Scientist: The target is acyl carrier protein 1: MDNIEQRVKKIVAEQLGVAEADIKNESSFVNDLGADSLDTVELVMALEDEFGMEIPDEEAEKITTVQQAIDYARANVKA

The starting minibinder is: MSLKKRLIVDVLRNLIERVRENAGDVEAVIDAIEEAERQVERILEELPPEPDDESLKRLLRLVIRAAIEYVEREHAQ

The predicted pose of the binder on its target:
């Protein structure tokens, strides 16, 4: 297991107030984990901060599941 | 992360907190949005231009849209 998946799940758990064990890669932030609109934008900011990356508005709208966040981070992490 | 990005993200996190605290008071939400817009604009003007300035402006717009949706959802039950 690489450390990006684990780092994403930790951020999601912290931001949404859910246990890491309850997070599946296919979990939807809104539908499965109970995120509201403010939670989703806070999550985007936390992911950008953790991975040193920028997520354009159009890409942020597409990231609706944990797996999508993992995939984006793997493709875009800078250091 | 850059000082500029850190300052702007701090402004946006404060805006989110104020929206959550004041969702039943539309005037307070509007005031919070306007203040965040002014603070972000000042930061962008006072610090040197950077390639990610446009992404930070888009992030501000994303937060504002999320705030509006949050307030609308609270009133729609």
């Amino acid at each position: 297991m690489d450390n990006i998946e684990q780092r994403v799940k930790k951020i999601v758990a912290e931001q949404l107030g859910v246990a890491e064990a309850d997070i599946k890669n296919e979990s939807s932030f809104v539908n499965d984990l109970g995120a509201d609109s403010l939670d989703t934008v806070e999550l985007v900011m936390a992911l950008e901060d953790e991975f040193g990356m920028e997520i354009p508005d159009e890409e942020a709208e597409k990231i609706t599941t944990v797996q999508q966040a993992i995939d984006y981070a793997r493709a875009n992490v800078k250091a | 992360m850059s000082l500029k990005k850190r300052l702007i993200v701090d402004v946006l996190r404060n805006l989110i907190e104020r929206v959550r605290e004041n969702a039943g008071d539309v005037e307070a939400v509007i005031d919070a949005i306007e203040e965040a817009e002014r603070q972000v604009e000042r930061i962008l003007e006072e610090l040197p231009p950077e390639p990610d300035d446009e992404s930070l402006k888009r992030l501000l717009r994303l937060v504002i849209r999320a705030a509006i949706e949050y307030v609308e959802r609270e009133h729609a039950q």

Colleague: Every structure and effect on binding here is a computational prediction, not a measurement.

Scientist: Take V9K and L62M. Binder Val9 grazes target Met45, and Leu62 rests against target Val41. Is the variant better, worse or tied?

Colleague: Predicted better, so it becomes the incumbent. Lys9 forms salt bridges with target Glu48 and Asp49, binder Arg13 also pairs with Asp49, and Met62 contacts target Val41 and Asp57. Complementing the acidic patch probably helps, though neither substitution is isolated.

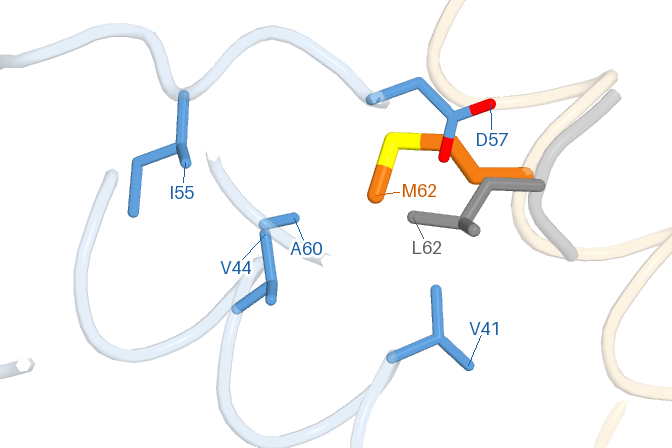
L62M near target Val41 and Asp57, with the old side chain gray, the new orange and target residues blue. The close-ups each come from a single predicted structure, whose polar contacts are dashed; the text counts only contacts that most of the models share.

Scientist: Binder Leu12 skims target Met45, Arg65 pairs with target Asp57 and Glu61, Ala66 meets target Ser37 and Val41, and Ala67 grazes target Leu38. After L12V, R65F, A66Q and A67M, is binding up, down or flat?

Colleague: Predicted sharply down. Val12 and Met67 make firmer contact, but position 65 loses its salt bridges, and the backbone hydrogen bonds to target Ser37 disappear. Glutamine may crowd that close approach.

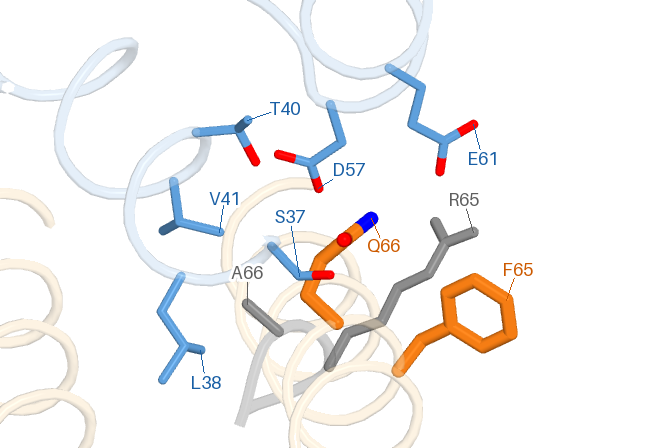
A66Q and R65F near target Ser37, Asp57 and Glu61.

Scientist: Binder Arg58 only brushes target Pro56 and Asp57. Would R58S improve on the incumbent?

Colleague: Yes, a predicted improvement, and it is kept. Ser58 just brushes target Asp57, and binder Arg65 loses its bridge to target Glu61. The contacts don't explain the gain.

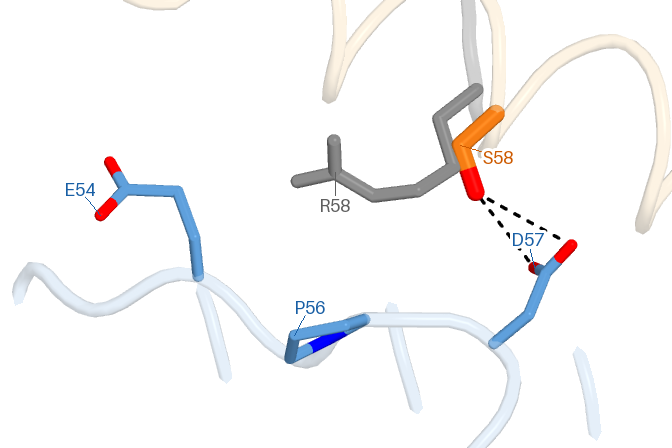
R58S near target Pro56 and Asp57.

Scientist: How would you tag E50S with M62L? Binder Glu50 is in a loop without lasting contact, while Met62 leans on target Asp57.

Colleague: Worse, by prediction. Ser50 stays unengaged, and Leu62 reaches target Val41, Asp57 and Ala60. Flexible methionine may fit better despite leucine's extra contacts, but E50S could also matter.

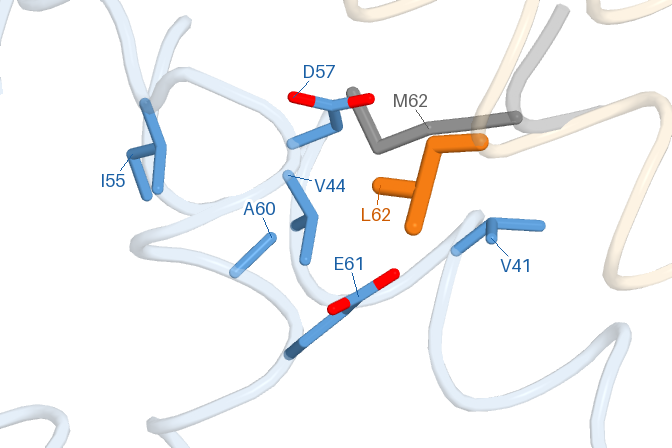
M62L near target Val41, Asp57 and Ala60.

Scientist: Binder Arg20 bridges to target Asp36, Asp39 and Glu42. Which way does binding go with R20L, plus M62V, A66V and A67L beside target Asp57, Ser37 and Leu38?

Colleague: Far down in the prediction, with no reliable placement of the binder. Removing the charge and enlarging both alanines could each contribute.

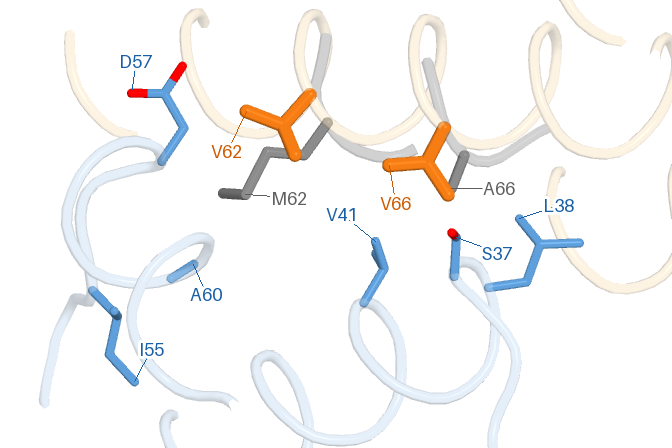
A66V and M62V near target Ser37, Val41 and Asp57.

Scientist: Would R20Y, S58H, L59M and Y70N make a better incumbent? Besides Arg20 and Ser58, they replace binder Leu59, against target Met45, and Tyr70, against target Asp36, Ser37 and Leu38.

Colleague: No, a large predicted setback. Tyr20 hydrogen-bonds to target Asp36 and Asp39, Met59 leaves target Met45, and the backbone bonds to Ser37 vanish. Neutral hydrogen bonds may be poor replacements for salt bridges here.

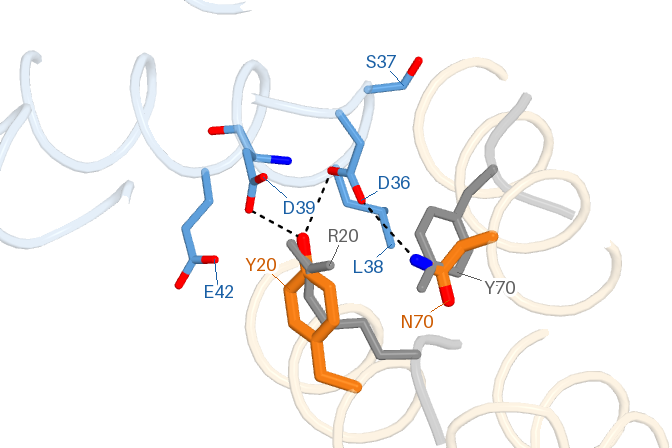
R20Y and Y70N near target Asp36, Leu38 and Asp39.

Scientist: Binder Ile16 nestles against target Leu38, Val41 and Glu42. Combine I16L with R20Y at the acidic cluster, and S58T and M62R by target Asp57: better, worse or tied?

Colleague: Predicted far worse, without a dependable bound arrangement. Losing Arg20 is again a suspect, though it cannot be singled out.

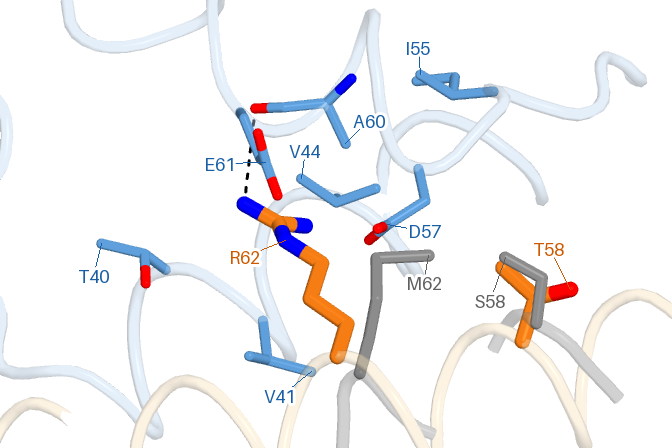
M62R and S58T near target Val44, Asp57 and Ala60.

Scientist: Binder Arg65 now only skims target Asp57 and Glu61, while Ala66 has a backbone hydrogen bond to target Ser37. Does binding rise, fall or hold with R65A and A66D?

Colleague: Modelled binding falls steeply. Asp66 hydrogen-bonds to Ser37, but Ala65 disengages, and binder Leu59, Met62 and Glu69 lose packing. A carboxylate probably sits poorly against this acidic surface.

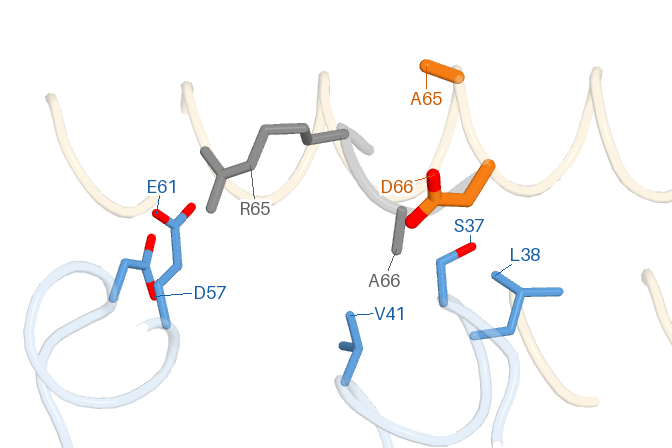
A66D and R65A near target Ser37, Leu38 and Asp57.

Scientist: Binder Ala66 also fits against target Leu38 and Val41. Would A66P alone be an upgrade?

Colleague: No, a major computed setback. Pro66 keeps the bond to target Ser37, but binder Tyr70 loses its own, and Leu59 and Glu69 lose packing. Proline lacks an amide hydrogen and likely distorts the third helix.

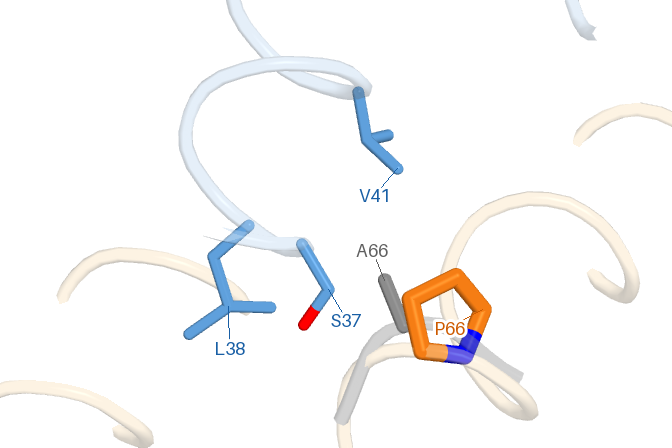
A66P near target Ser37, Leu38 and Val41.

Scientist: What tag fits M1L, L12Q, S58A and E69T? Binder Met1, Leu12 and Ser58 graze target Asp49, Met45 and Asp57 respectively, and Glu69 rests on target Ser37.

Colleague: Far worse, as modelled. Leu1 disengages, the others keep similar contacts, and some packing appears elsewhere, so the cause is unclear. Polar glutamine may be unwelcome beside Met45.

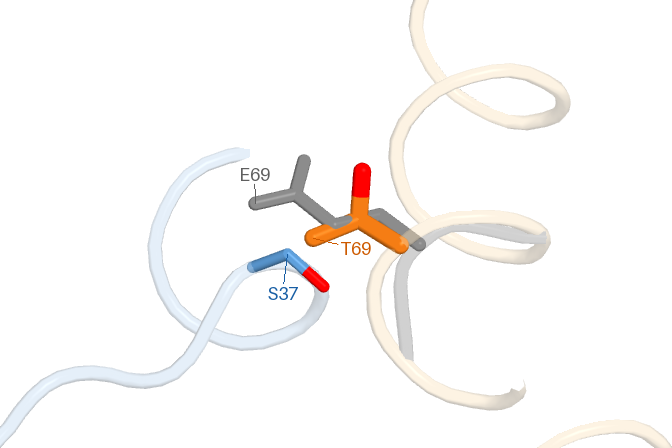
E69T near target Ser37.

Scientist: Binder Lys9 pairs with target Glu48 and Asp49, Leu12 skims target Met45, Val19 meets target Leu38, and Asp52 neighbours target Glu54. Up, down or flat after K9M, L12I, V19F and D52E?

Colleague: Predicted far down, with no trustworthy pose. Methionine cannot replace lysine's salt bridges, and phenylalanine may be too bulky.

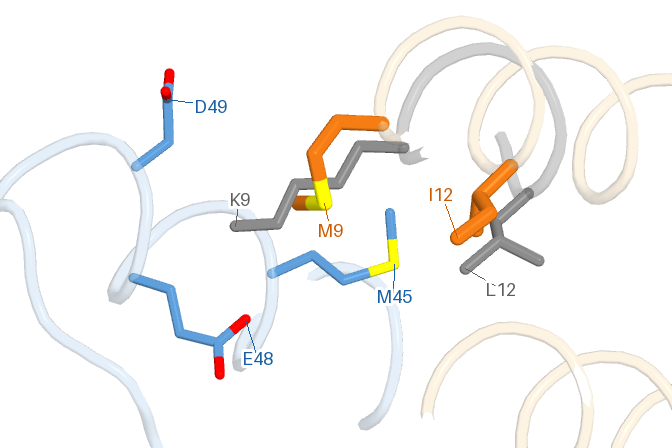
K9M and L12I near target Met45, Glu48 and Asp49.

Scientist: Should a variant with M1S, Q39E, V63A and R73V replace the incumbent? Binder Met1 brushes target Asp49, Val63 contacts target Val41, and binder Gln39 and Arg73 have no regular partners.

Colleague: Yes, it is a predicted improvement and carries forward. Ala63 eases off Val41, and the other new residues are unengaged. Binder Ser58 now hydrogen-bonds to target Asp57's backbone, Arg61 pairs with that aspartate, and Met62 reaches target Val44, though Arg20 loses target Glu42. The smaller alanine may let the helix resettle.

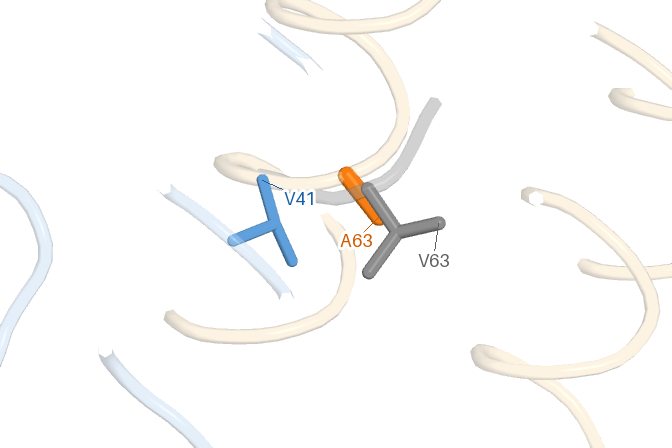
V63A near target Val41.

Scientist: Binder Lys9 holds target Met45, Glu48 and Asp49, Asp52 faces target Glu54, and Ser58 and Arg61 grip target Asp57. How do K9R, D52S, S58Q and R61G rate?

Colleague: Predicted worse. Arg9 preserves the salt bridges, but positions 58 and 61 lose their polar bonds to Asp57. That loss, or glycine loosening the helix, may be responsible.

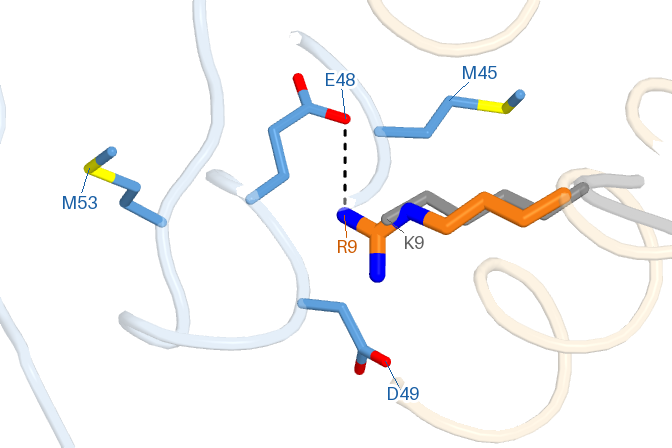
K9R near target Met45, Glu48 and Asp49.

Scientist: Binder Lys5 forms a salt bridge with target Glu54. Where does K5L take binding?

Colleague: Down, by prediction. Leu5 finds no partner, and binder Arg61 and Arg65 lose their bridges to target Asp57 and Glu61. The cost may reflect that wider loss of charge pairing.

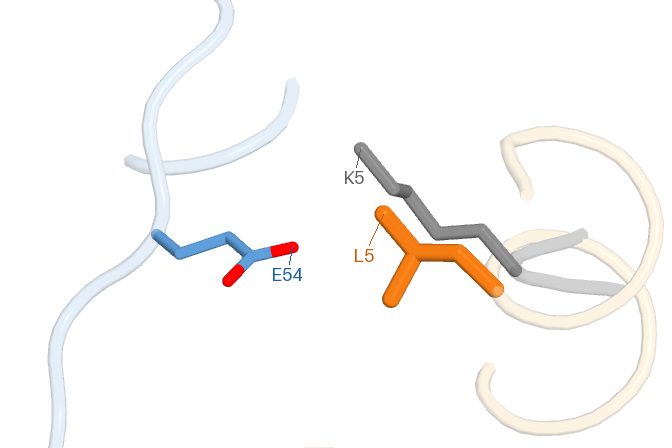
K5L near target Glu54.

Scientist: Would K5A, E21R, A32L and D52E beat the incumbent? Binder Lys5 and Asp52 lie by target Glu54, while binder Glu21 and Ala32 lack lasting contacts.

Colleague: Yes, the prediction improves, making this the incumbent. Ala5, Arg21 and Leu32 are unengaged, and Glu52 still faces a like charge, so contacts don't explain it. Lys5's bridge appears dispensable here, where no other contacts go with it.

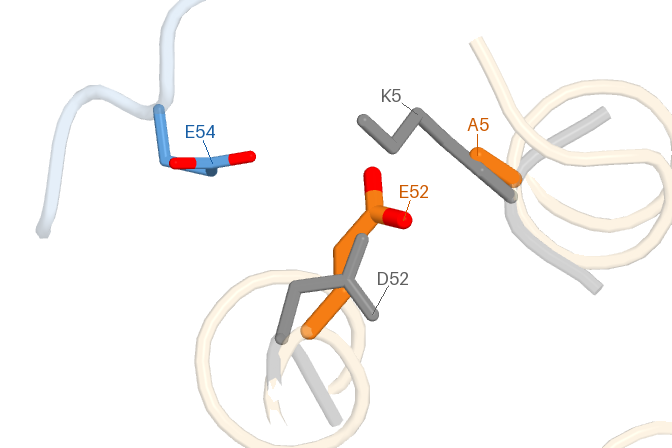
D52E and K5A near target Glu54.

Scientist: Binder Ala67 grazes target Leu38, and binder Glu74 has no regular partner. Better, worse or tied for A67V with E74K?

Colleague: A predicted tie, so the incumbent stays. Val67 settles against Leu38 while binder Val19 and Ala66 lose it, apparently an even trade. Lys74 remains unengaged.

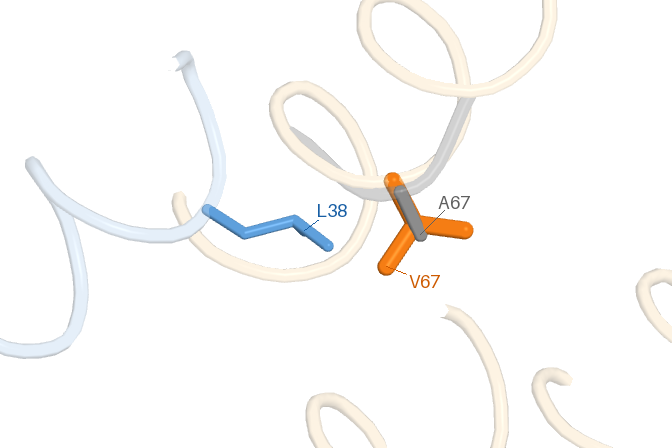
A67V near target Leu38.

Scientist: Binder Lys9 and Arg20 pair with their acidic patches, Arg61 now skims target Asp57, and Glu69 meets target Ser37. Up, down or flat with K9Y, R20H, R61T and E69T?

Colleague: Computed binding drops sharply. Tyr9 hydrogen-bonds to target Glu48 and His20 to target Asp36, while the threonines keep similar contacts. The missing salt bridges are a likely cause.

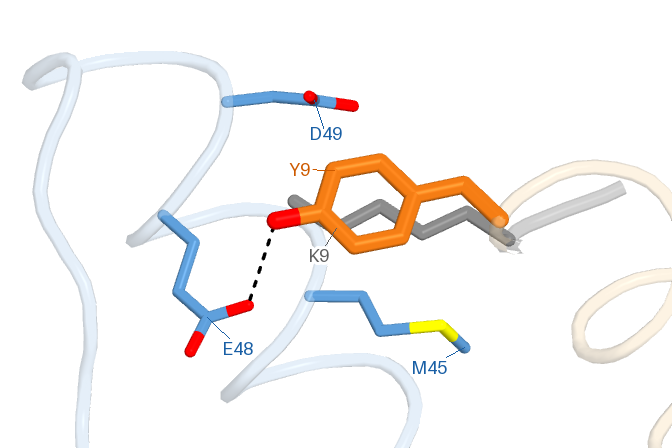
K9Y near target Met45, Glu48 and Asp49.

Scientist: Neither binder Ile8, in the first helix, nor Gly24, in a loop, consistently touches the target. Would I8V with G24R be a step forward?

Colleague: No, a predicted lateral move, and it is not kept. Neither new residue engages the target, which probably explains the indifference.

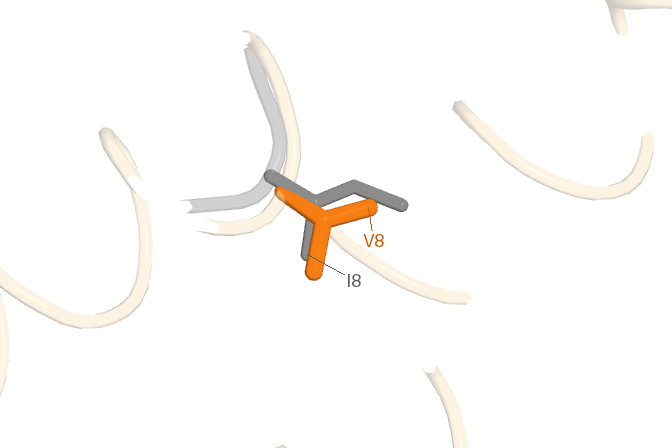
I8V, with no target residue close enough to draw.

Scientist: Binder Leu12 contacts target Met45, Arg20 pairs with target Asp36 and Asp39, Arg61 brushes target Asp57, and Ala66 bonds to target Ser37. Your tag for L12M, R20A, R61N and A66D?

Colleague: Predicted far worse, with the binder's position uncertain. Removing positive charges while adding a negative one plausibly works against this acidic target.

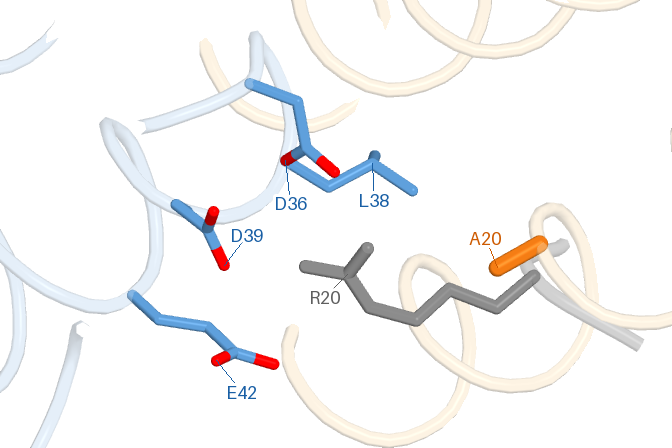
R20A, laid onto the earlier design's pose, near target Asp36, Leu38 and Asp39.

Scientist: Which design comes out best overall?

Colleague: The incumbent, predicted to bind far better than the start. It carries M1S, K5A, V9K, E21R, A32L, Q39E, D52E, R58S, L62M, V63A and R73V: SSLKARLIKDVLRNLIERVRRNAGDVEAVIDLIEEAEREVERILEELPPEPEDESLKSLLRMAIRAAIEYVEVEHAQ

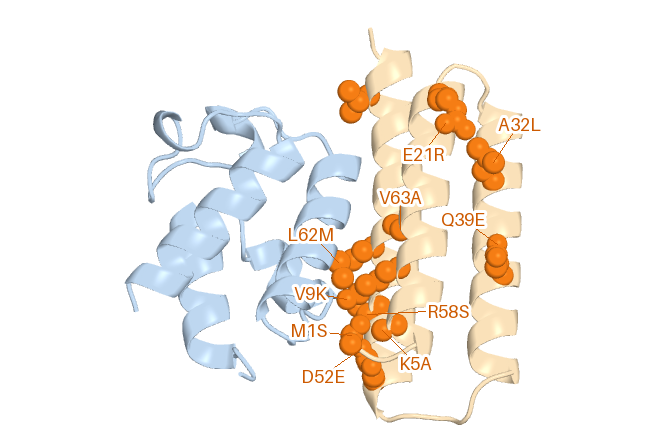
The whole final complex, target pale blue and binder pale orange, with side chains that differ from the start as orange spheres.

Scientist: What does this target want from a binder?

Colleague: The predictions favor positive charges flanking a hydrophobic centre. On the binder's first helix, Lys9 and Arg13 serve the target's Glu48 and Asp49 patch, and Arg20 serves target Asp36 and Asp39. Between them, aliphatic Leu12, Ile16 and Val19 cover target Met45, Val41 and Leu38.

On the third helix, they favor small, polar Ser58 and cationic Arg65 at target Asp57, with hydrophobic Leu59 and Met62 against target Met45 and Val44. Compact Ala66 and aromatic Tyr70 meet target Ser37 and Leu38.

They disfavor variants that neutralize binder positions 9 or 20, or put bulk, negative charge or proline at 66. Most of that evidence comes from combined substitutions, so each position's share remains an inference.